# Substitutions in a minibinder against a hydrogenase maturation protease

The target is a hydrogenase maturation protease from Desulfovibrionaceae.

Target sequence: MSMQNVLILGVGNILLTDEGFGVRAVEYLEAHYRWPDNVTLMDGGTNGLMLMSNLMDCDFLVVLDVVLGPKEPGTIYRLEGENLRQSLSFRDSMHQTDLLDTLVTCELAGHRPNAVVFGIQPYDYKSMEIELTPELQAKLPEFCEKVVAELARQDICAEKI

Starting binder sequence: QLPMNYPNLYRVYGMSDDDFADYFERERGVEYLDAADRAARVARIKGNIRMLLDIYEEELRRQ

Here is the predicted structure of the unmutated complex.
């Protein structure tokens, strides 16, 4: 296998409780793991003007976000390929439509990374609180372990600190 | 580092909003929920294209 450029992108609004989970997950991954040089971790917030350049430079994109699916709060989803389109039909399109439209733009520019979304069902995403709900905060280690395990399956190995 | 298809970006960016939306529905399989979604997605994708073109044009000025 050849080395590939990997972008781990956390998205969401940290001012809206669990909606900040993707950004908090990137913070957790950066704080608790050592990553090889071909992996970039990035806080994408709710709007990233530099995002397009980073997407054009990566071969594999991992998006960390909240997902409003059909299951209980705290459920962890893994979405890729055709399943990515299906899962986006379950949610208000604010974040997921932005991702799809961004990927279309990359393809028009001549490069589309392979993408996977790791999502989690929020408990509260409407309250204006900087911290996650305690329930979702408790899910950070498990969520990040699933992300690390997926990357290990792709021969991208992080070492826990 | 990766080649970018700048001619294609300029071509698509230069379309009217209606032609742009029709192109994406017909050629790229984009499905719009309603007229507001159609307008918002046109604006978003064109904004993304403009950002790439701004980066490219800045690089040209530095040469």
């Amino acid at each position: 296998m050849s080395m590939q450029n990997v972008l781990i992108l956390g998205v969401g609004n940290i001012l809206l409780t669990d909606e900040g989970f993707g950004v908090r997950a990137v913070e957790y991954l950066e704080a608790h793991y050592r990553w090889p040089d071909n992996v970039t971790l990035m806080d994408g917030g709710t709007n990233g003007l530099m995002l397009m350049s980073n997407l054009m430079d990566c071969d594999f994109l991992v998006v960390l976000d909240v997902v409003l699916g059909p299951k209980e709060p705290g459920t962890i989803y893994r979405l890729e390929g055709e399943n990515l389109r299906q899962s986006l039909s379950f949610r208000d399109s604010m974040h997921q439509t932005d991702l799809l439209d961004t990927l279309v733009t990359c393809e028009l520019a001549g490069h589309r990374p392979n993408a996977v979304v790791f999502g989690i069902q929020p408990y509260d995403y409407k309250s204006m609180e900087i911290e996650l709900t305690p329930e979702l905060q408790a899910k950070l280690p498990e969520f990040c372990e699933k992300v690390v395990a997926e990357l290990a399956r792709q021969d991208i190995c992080a070492e826990k600190i | 580092q990766l080649p970018m298809n700048y001619p294609n970006l300029y071509r698509v960016y230069g379309m009217s909003d209606d032609d742009f939306a029709d192109y994406f529905e017909r050629e790229r399989g984009v499905e719009y929920l309603d007229a507001a979604d159609r307008a918002a997605r046109v604006a978003r994708i064109k904004g993304n294209i403009r950002m790439l073109l701004d980066i490219y044009e800045e690089e040209l000025r530095r040469q």

All structures and binding outcomes here are computational estimates, and none has been measured.

## L33K

Is the L33K variant going to bind the target worse than the starting design?

Prediction: No, about equally. Binder L33 lies in a loop with no steady target contact. Lysine there forms a salt bridge with target D92, but binder M4 loses its packing on target M56, so the changes may cancel. The starting design remains the parent, the best design so far, on which the next variant is built.

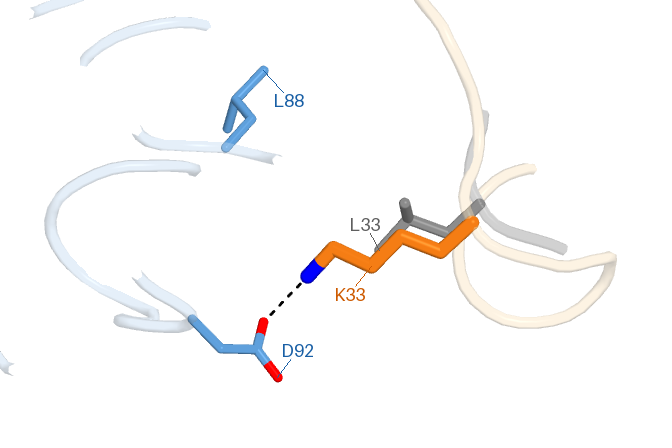
L33K near target L88 and D92, with the old side chain gray, the new one orange and target residues blue. Throughout, dashed lines are the polar contacts of just the one model drawn; a bond that most other predictions lack is treated as absent in the text.

## R44Q

How does R44Q affect the thermodynamic favourability of binding?

Prediction: It is essentially unaffected. On binder helix 3, R44 forms salt bridges with target D98 and D101. Neutral glutamine only packs against D101, which suggests that those charge pairs bring little net benefit. The parent is kept.

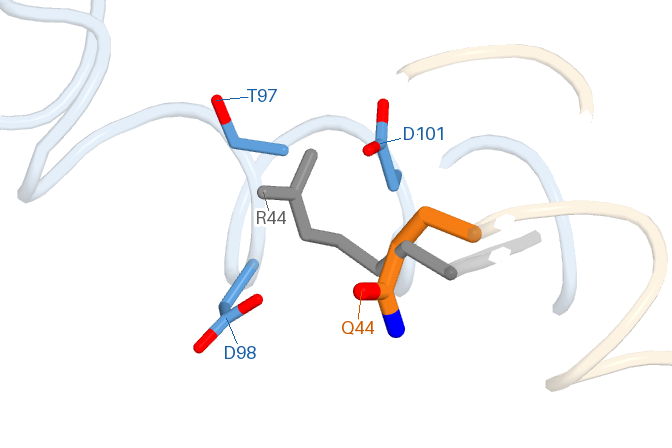
R44Q beside target T97, D98 and D101.

## L2S, P3D, F24R and R41M

Is combining L2S, P3D, F24R and R41M harmful or helpful?

Prediction: Very harmful, apparently. In the parent, L2 rests on target H111, P3 has no steady partner, F24 on helix 2 covers target V104 and L108, and R41 on helix 3 pairs with target D101. The variant cannot be placed reliably and is dropped. Putting a charge against a hydrophobic patch and removing a salt bridge are both plausible causes.

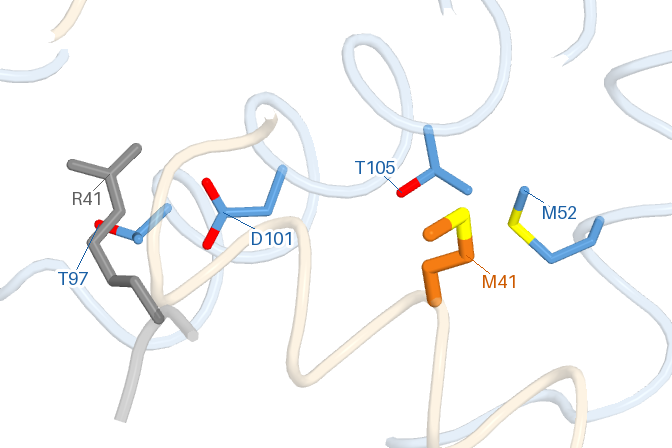
R41M laid onto the parent's pose, near target T97, D101 and T105.

## L2Y, N5I, N48Y and I49Q

Does the variant with L2Y, N5I, N48Y and I49Q gain or lose affinity?

Prediction: It loses a great deal. The parent's opening loop sets L2 against target H111 and N5 against target A109. On helix 3, N48 meets target M52 and T105, while I49 grazes target T105 and L108. Tyrosine may be too bulky at position 48, but without a dependable structure no single substitution can be blamed. The parent stays.

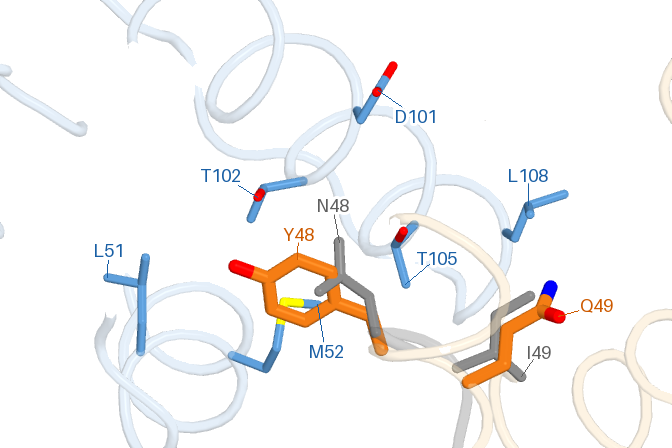
N48Y and I49Q laid onto the parent's pose, near target M52, T105 and L108.

## L2F and L52T

How does the variant with L2F and L52T fare against the target?

Prediction: About as well as the parent. Phenylalanine packs against target H111 as leucine does, while the smaller threonine on helix 3 hardly reaches target M52. Binder G29 and N48 gain hydrogen bonds to target R85 and T102 respectively, perhaps offsetting lost packing. Neither substitution is kept.

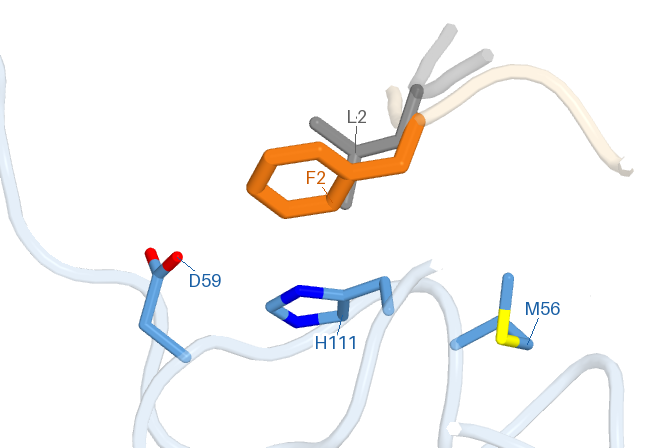
L2F beside target M56, D59 and H111.

## L9F and R44K

Is the variant with L9F and R44K going to bind worse?

Prediction: Yes, worse. L9 on binder helix 1 normally nestles against target L108 and A109, and R44 pairs with target D98 and D101. The variant's placement is uncertain. Since lysine keeps the charge and even glutamine is tolerated at position 44, the larger ring at position 9 is the likelier cause. Both are discarded.

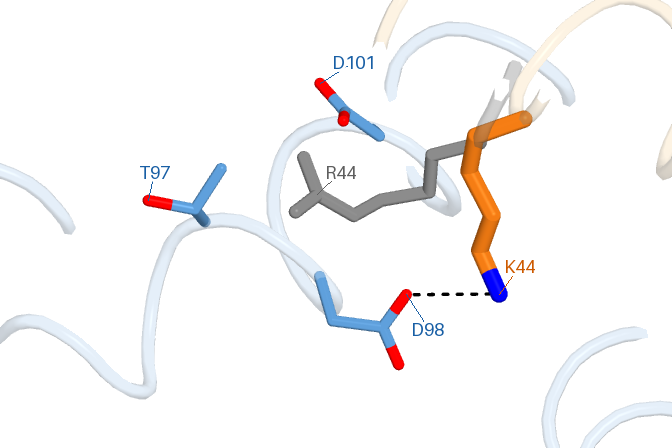
R44K beside target T97, D98 and D101.

## L9Y

What does L9Y do to the favourability of binding?

Prediction: It goes down sharply. Tyrosine replaces the leucine lying against target L108 and A109, and no reliable binding arrangement emerges. Taken with the variant containing L9F, this suggests a snug site that suits an aliphatic side chain and lacks room for an aromatic ring. Leucine stays.

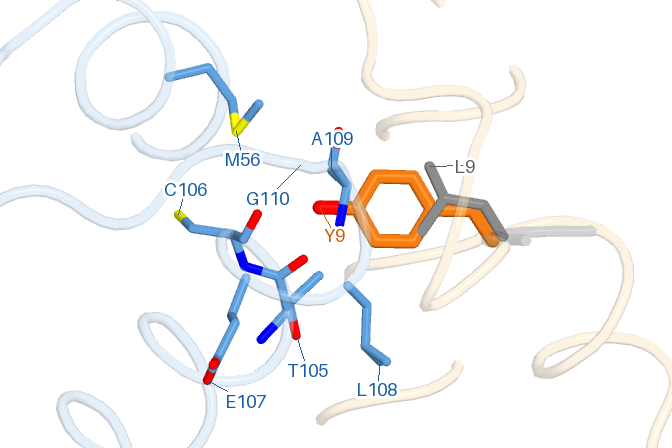
L9Y laid onto the parent's pose, near target M56, L108 and A109.

## L2R, L33K, R44N and L52S

Are L2R, L33K, R44N and L52S together harmful or helpful?

Prediction: Helpful, apparently. Where binder L2 only packs against target H111, R2 adds a salt bridge to target D59 and hydrogen bonds to H111 and the backbone of target M56 and D57. Arginine's long, charged side chain suits this cluster of acceptors. In the rest of the binder, K33 has no steady contact, N44 trades salt bridges for a hydrogen bond to target D101, and S52 loses most of the packing on target M52. R2 looks the likeliest contributor, though it is not tested alone. This variant becomes the parent.

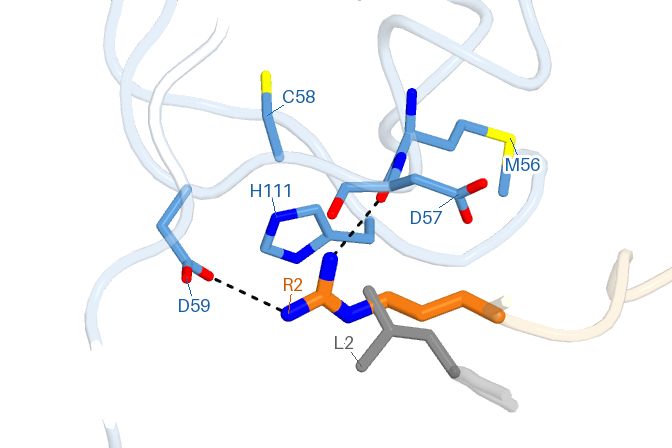
L2R beside target M56, D57, D59 and H111.

## N48H

Does the N48H variant gain or lose affinity compared with the new parent?

Prediction: It loses affinity. In this parent, N48 hydrogen-bonds to target T97 and T105. Histidine packs against target L49, T102 and T105 but makes neither bond, so the compact amide probably fits between the threonines better. N48 is retained.

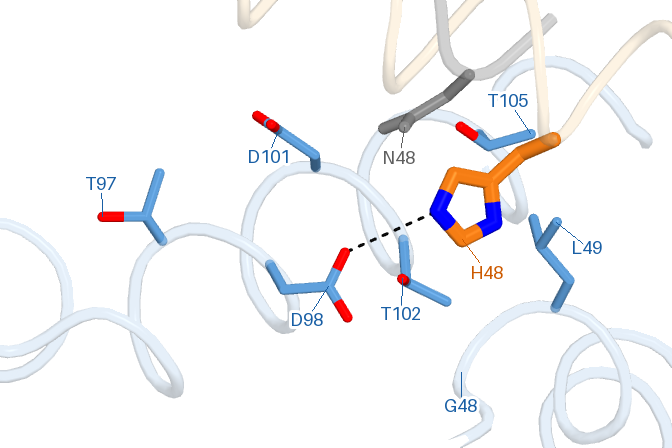
N48H among target L49, T97, T102 and T105.

## N8Y and V12A

How does the variant with N8Y and V12A fare compared with the parent?

Prediction: It fares far worse. Both helix 1 positions normally engage target L108, with N8 bonding to its backbone and V12 packing against it. Tyrosine removes the amide and alanine shortens the hydrophobic side chain. Either could matter, but the modelled complex is too uncertain to say. The parent is unchanged.

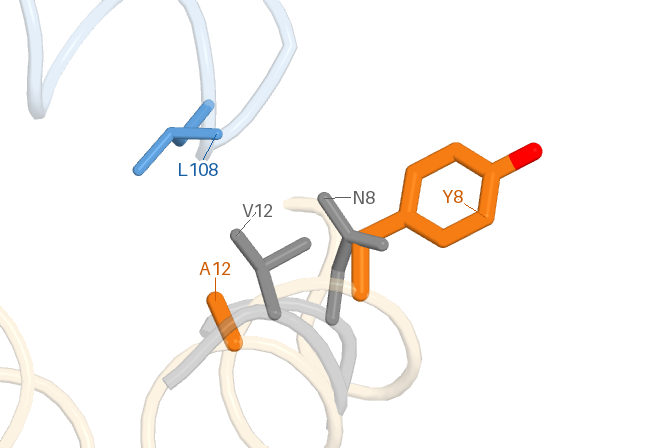
N8Y and V12A around target L108.

## E31R and N44R

Will the variant with E31R and N44R bind the target worse?

Prediction: Yes, worse. Binder loop position 31 has no steady contact before or after. R44 regains salt bridges to target D98 and D101, yet binder R2 loses its hydrogen bonds to target D57, and binder L9 comes off target L108. The added charge pairs may come at the price of a poorer fit elsewhere. Neither substitution is carried forward.

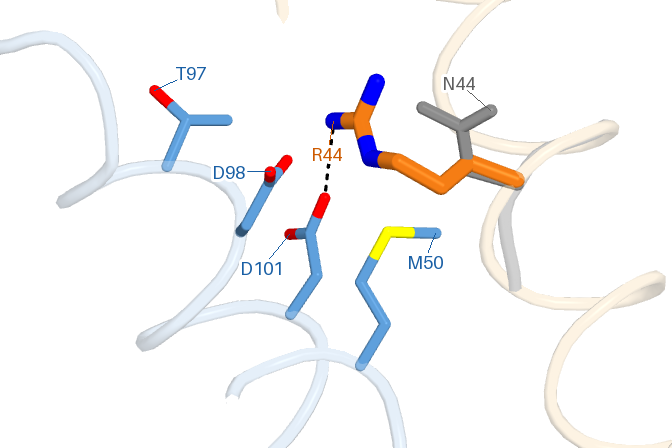
N44R near target M50, D98 and D101, with the parent laid onto the variant's pose.

## R2M, V12I, R41M and N48H

How is the favourability of binding affected by R2M, V12I, R41M and N48H?

Prediction: It falls steeply. The variant gives up the arginines that pair with target D59 and D101, enlarges the valine beside target L108, and repeats N48H, which is unfavourable alone. It has no trustworthy pose, so lost polar anchoring is only an inference. The parent stands.

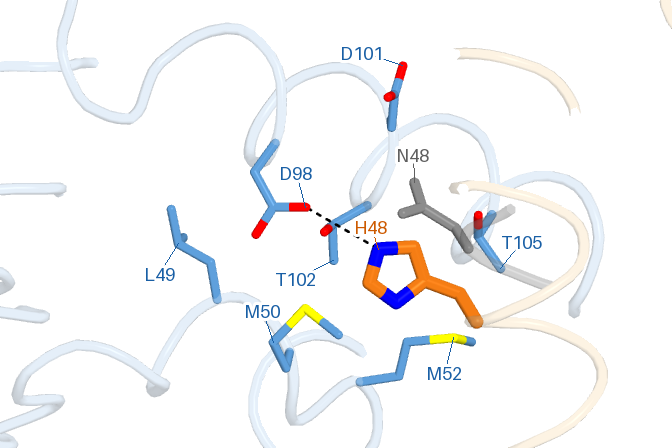
N48H near target L49, M52, T102 and T105.

## S52L

Is S52L harmful or helpful?

Prediction: Helpful, apparently. Binder S52 scarcely reaches target M52, whereas leucine restores packing against that nonpolar side chain. Binder N48 also gains contact with target L49. Hydrophobic contact probably explains the gain, and suggests that the earlier group of substitutions succeeded despite L52S. This variant becomes the parent.

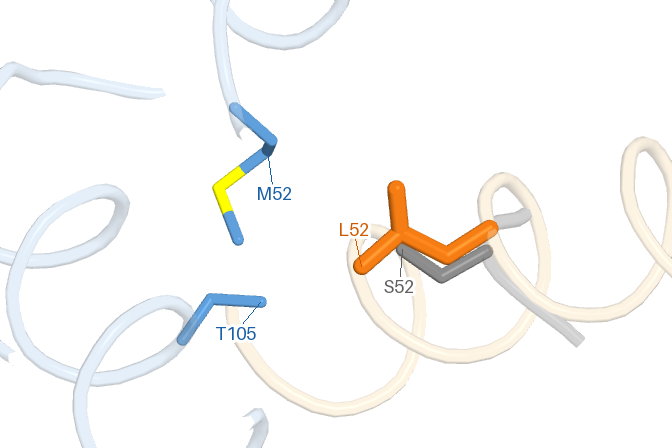
S52L beside target M52 and T105.

## R41M

Does the R41M variant gain or lose affinity for the target?

Prediction: It loses affinity. Binder R41 forms a salt bridge with target D101, although it also lies near the positive target R85. Methionine only brushes target D101 and V104, and binder R2 loses its bonds to target D57. The salt bridge seems to outweigh any repulsion, and R41 is kept.

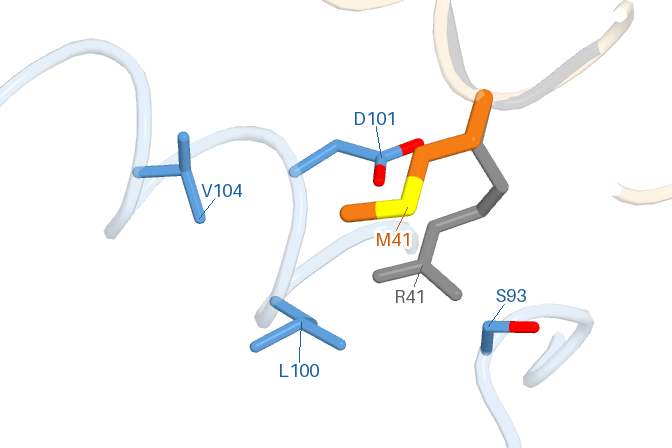
R41M near target D101 and V104, with the parent laid onto the variant's pose.

## F20I and I49S

Briefly, how does the variant with F20I and I49S fare?

Prediction: It fares much worse. In the parent, F20 on helix 2 leans on target L108, and I49 lightly touches target T105 and L108. The variant finds no convincing placement and is set aside. Both variants with a polar residue at position 49 do badly, hinting that isoleucine supports the binder's core, though neither isolates it.

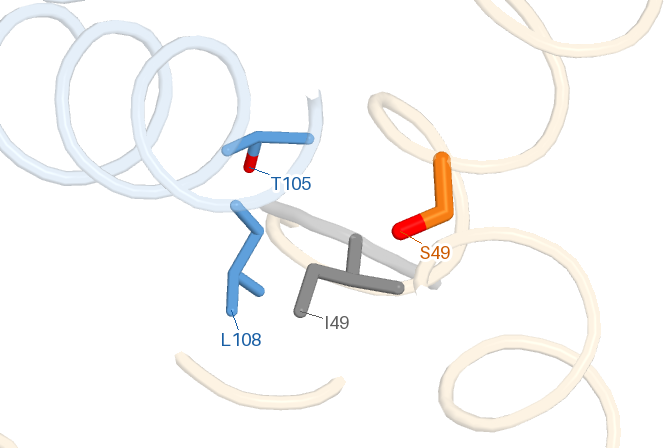
I49S near target T105 and L108.

## Q1H and I45L

Is the variant with Q1H and I45L going to bind worse?

Prediction: Yes, far worse. At the binder's N-terminus, histidine turns a glancing contact with target D57 into a hydrogen bond. On helix 3, L45 packs against target D101 and V104, as I45 does. Binder F20 and R41 lose their packing on target L108 and R85 respectively, but the contacts do not readily explain so large a drop. The parent is retained.

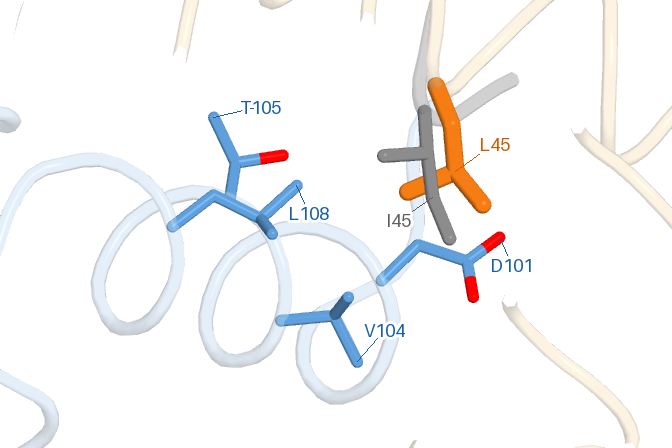
I45L among target D101, V104, T105 and L108.

## F20M and I55A

How do F20M and I55A affect the favourability of binding?

Prediction: It goes up. Binder M20 gives up the phenylalanine's contact with target L108, which binder Y23 now touches. On helix 3, A55 packs against target L49, whereas the larger I55 has no steady contact. Less bulk may let the helices settle differently, but the two effects cannot be separated. Both substitutions are kept.

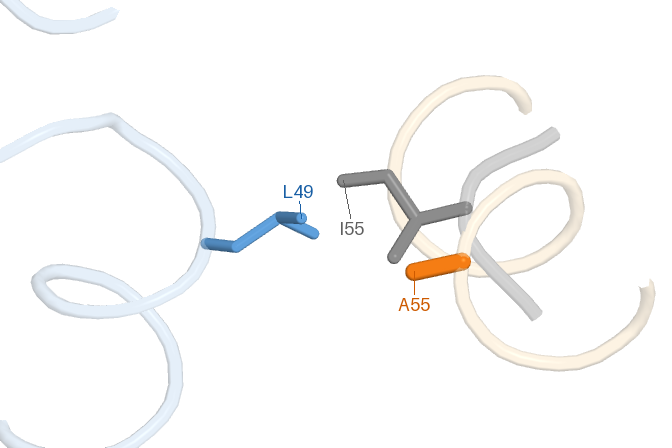
I55A beside target L49.

## L2R, F20M, L33K, R44N and I55A together

The best design overall carries these five substitutions and is predicted to bind far better than the start.

Final binder sequence: QRPMNYPNLYRVYGMSDDDMADYFERERGVEYKDAADRAARVANIKGNIRMLLDAYEEELRRQ

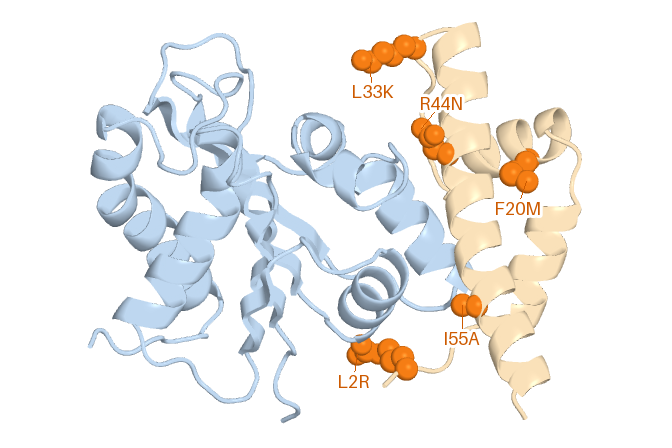
The final complex, with the target pale blue, the binder pale orange and side chains that differ from the start as orange spheres.

The predictions favour a hydrophobic cluster around target L108, formed by binder L9, V12, Y23 and F24, with binder N5 and N8 bonding to the target backbone alongside. On helix 3, they favour nonpolar packing: I45 against target V104, L52 against target M52, and M51 and a small A55 against target L49.

The preferred polar anchors are binder arginines: R2 at target D59 and the neighbouring backbone, R41 at target D101, and R28, which is never varied, at target E107. Asparagine suits binder position 48, and a neutral amide is enough at position 44.

The predictions argue against aromatic rings at binder position 9, histidine at 48, serine at 52 and removing the charge at 41. Less certainly, because they appear only in combinations, they disfavour polar residues at 49 and the substitutions tried at 8, 12, 24 and 45. An extra salt bridge is not in itself a predicted gain, especially when established contacts are lost along the way.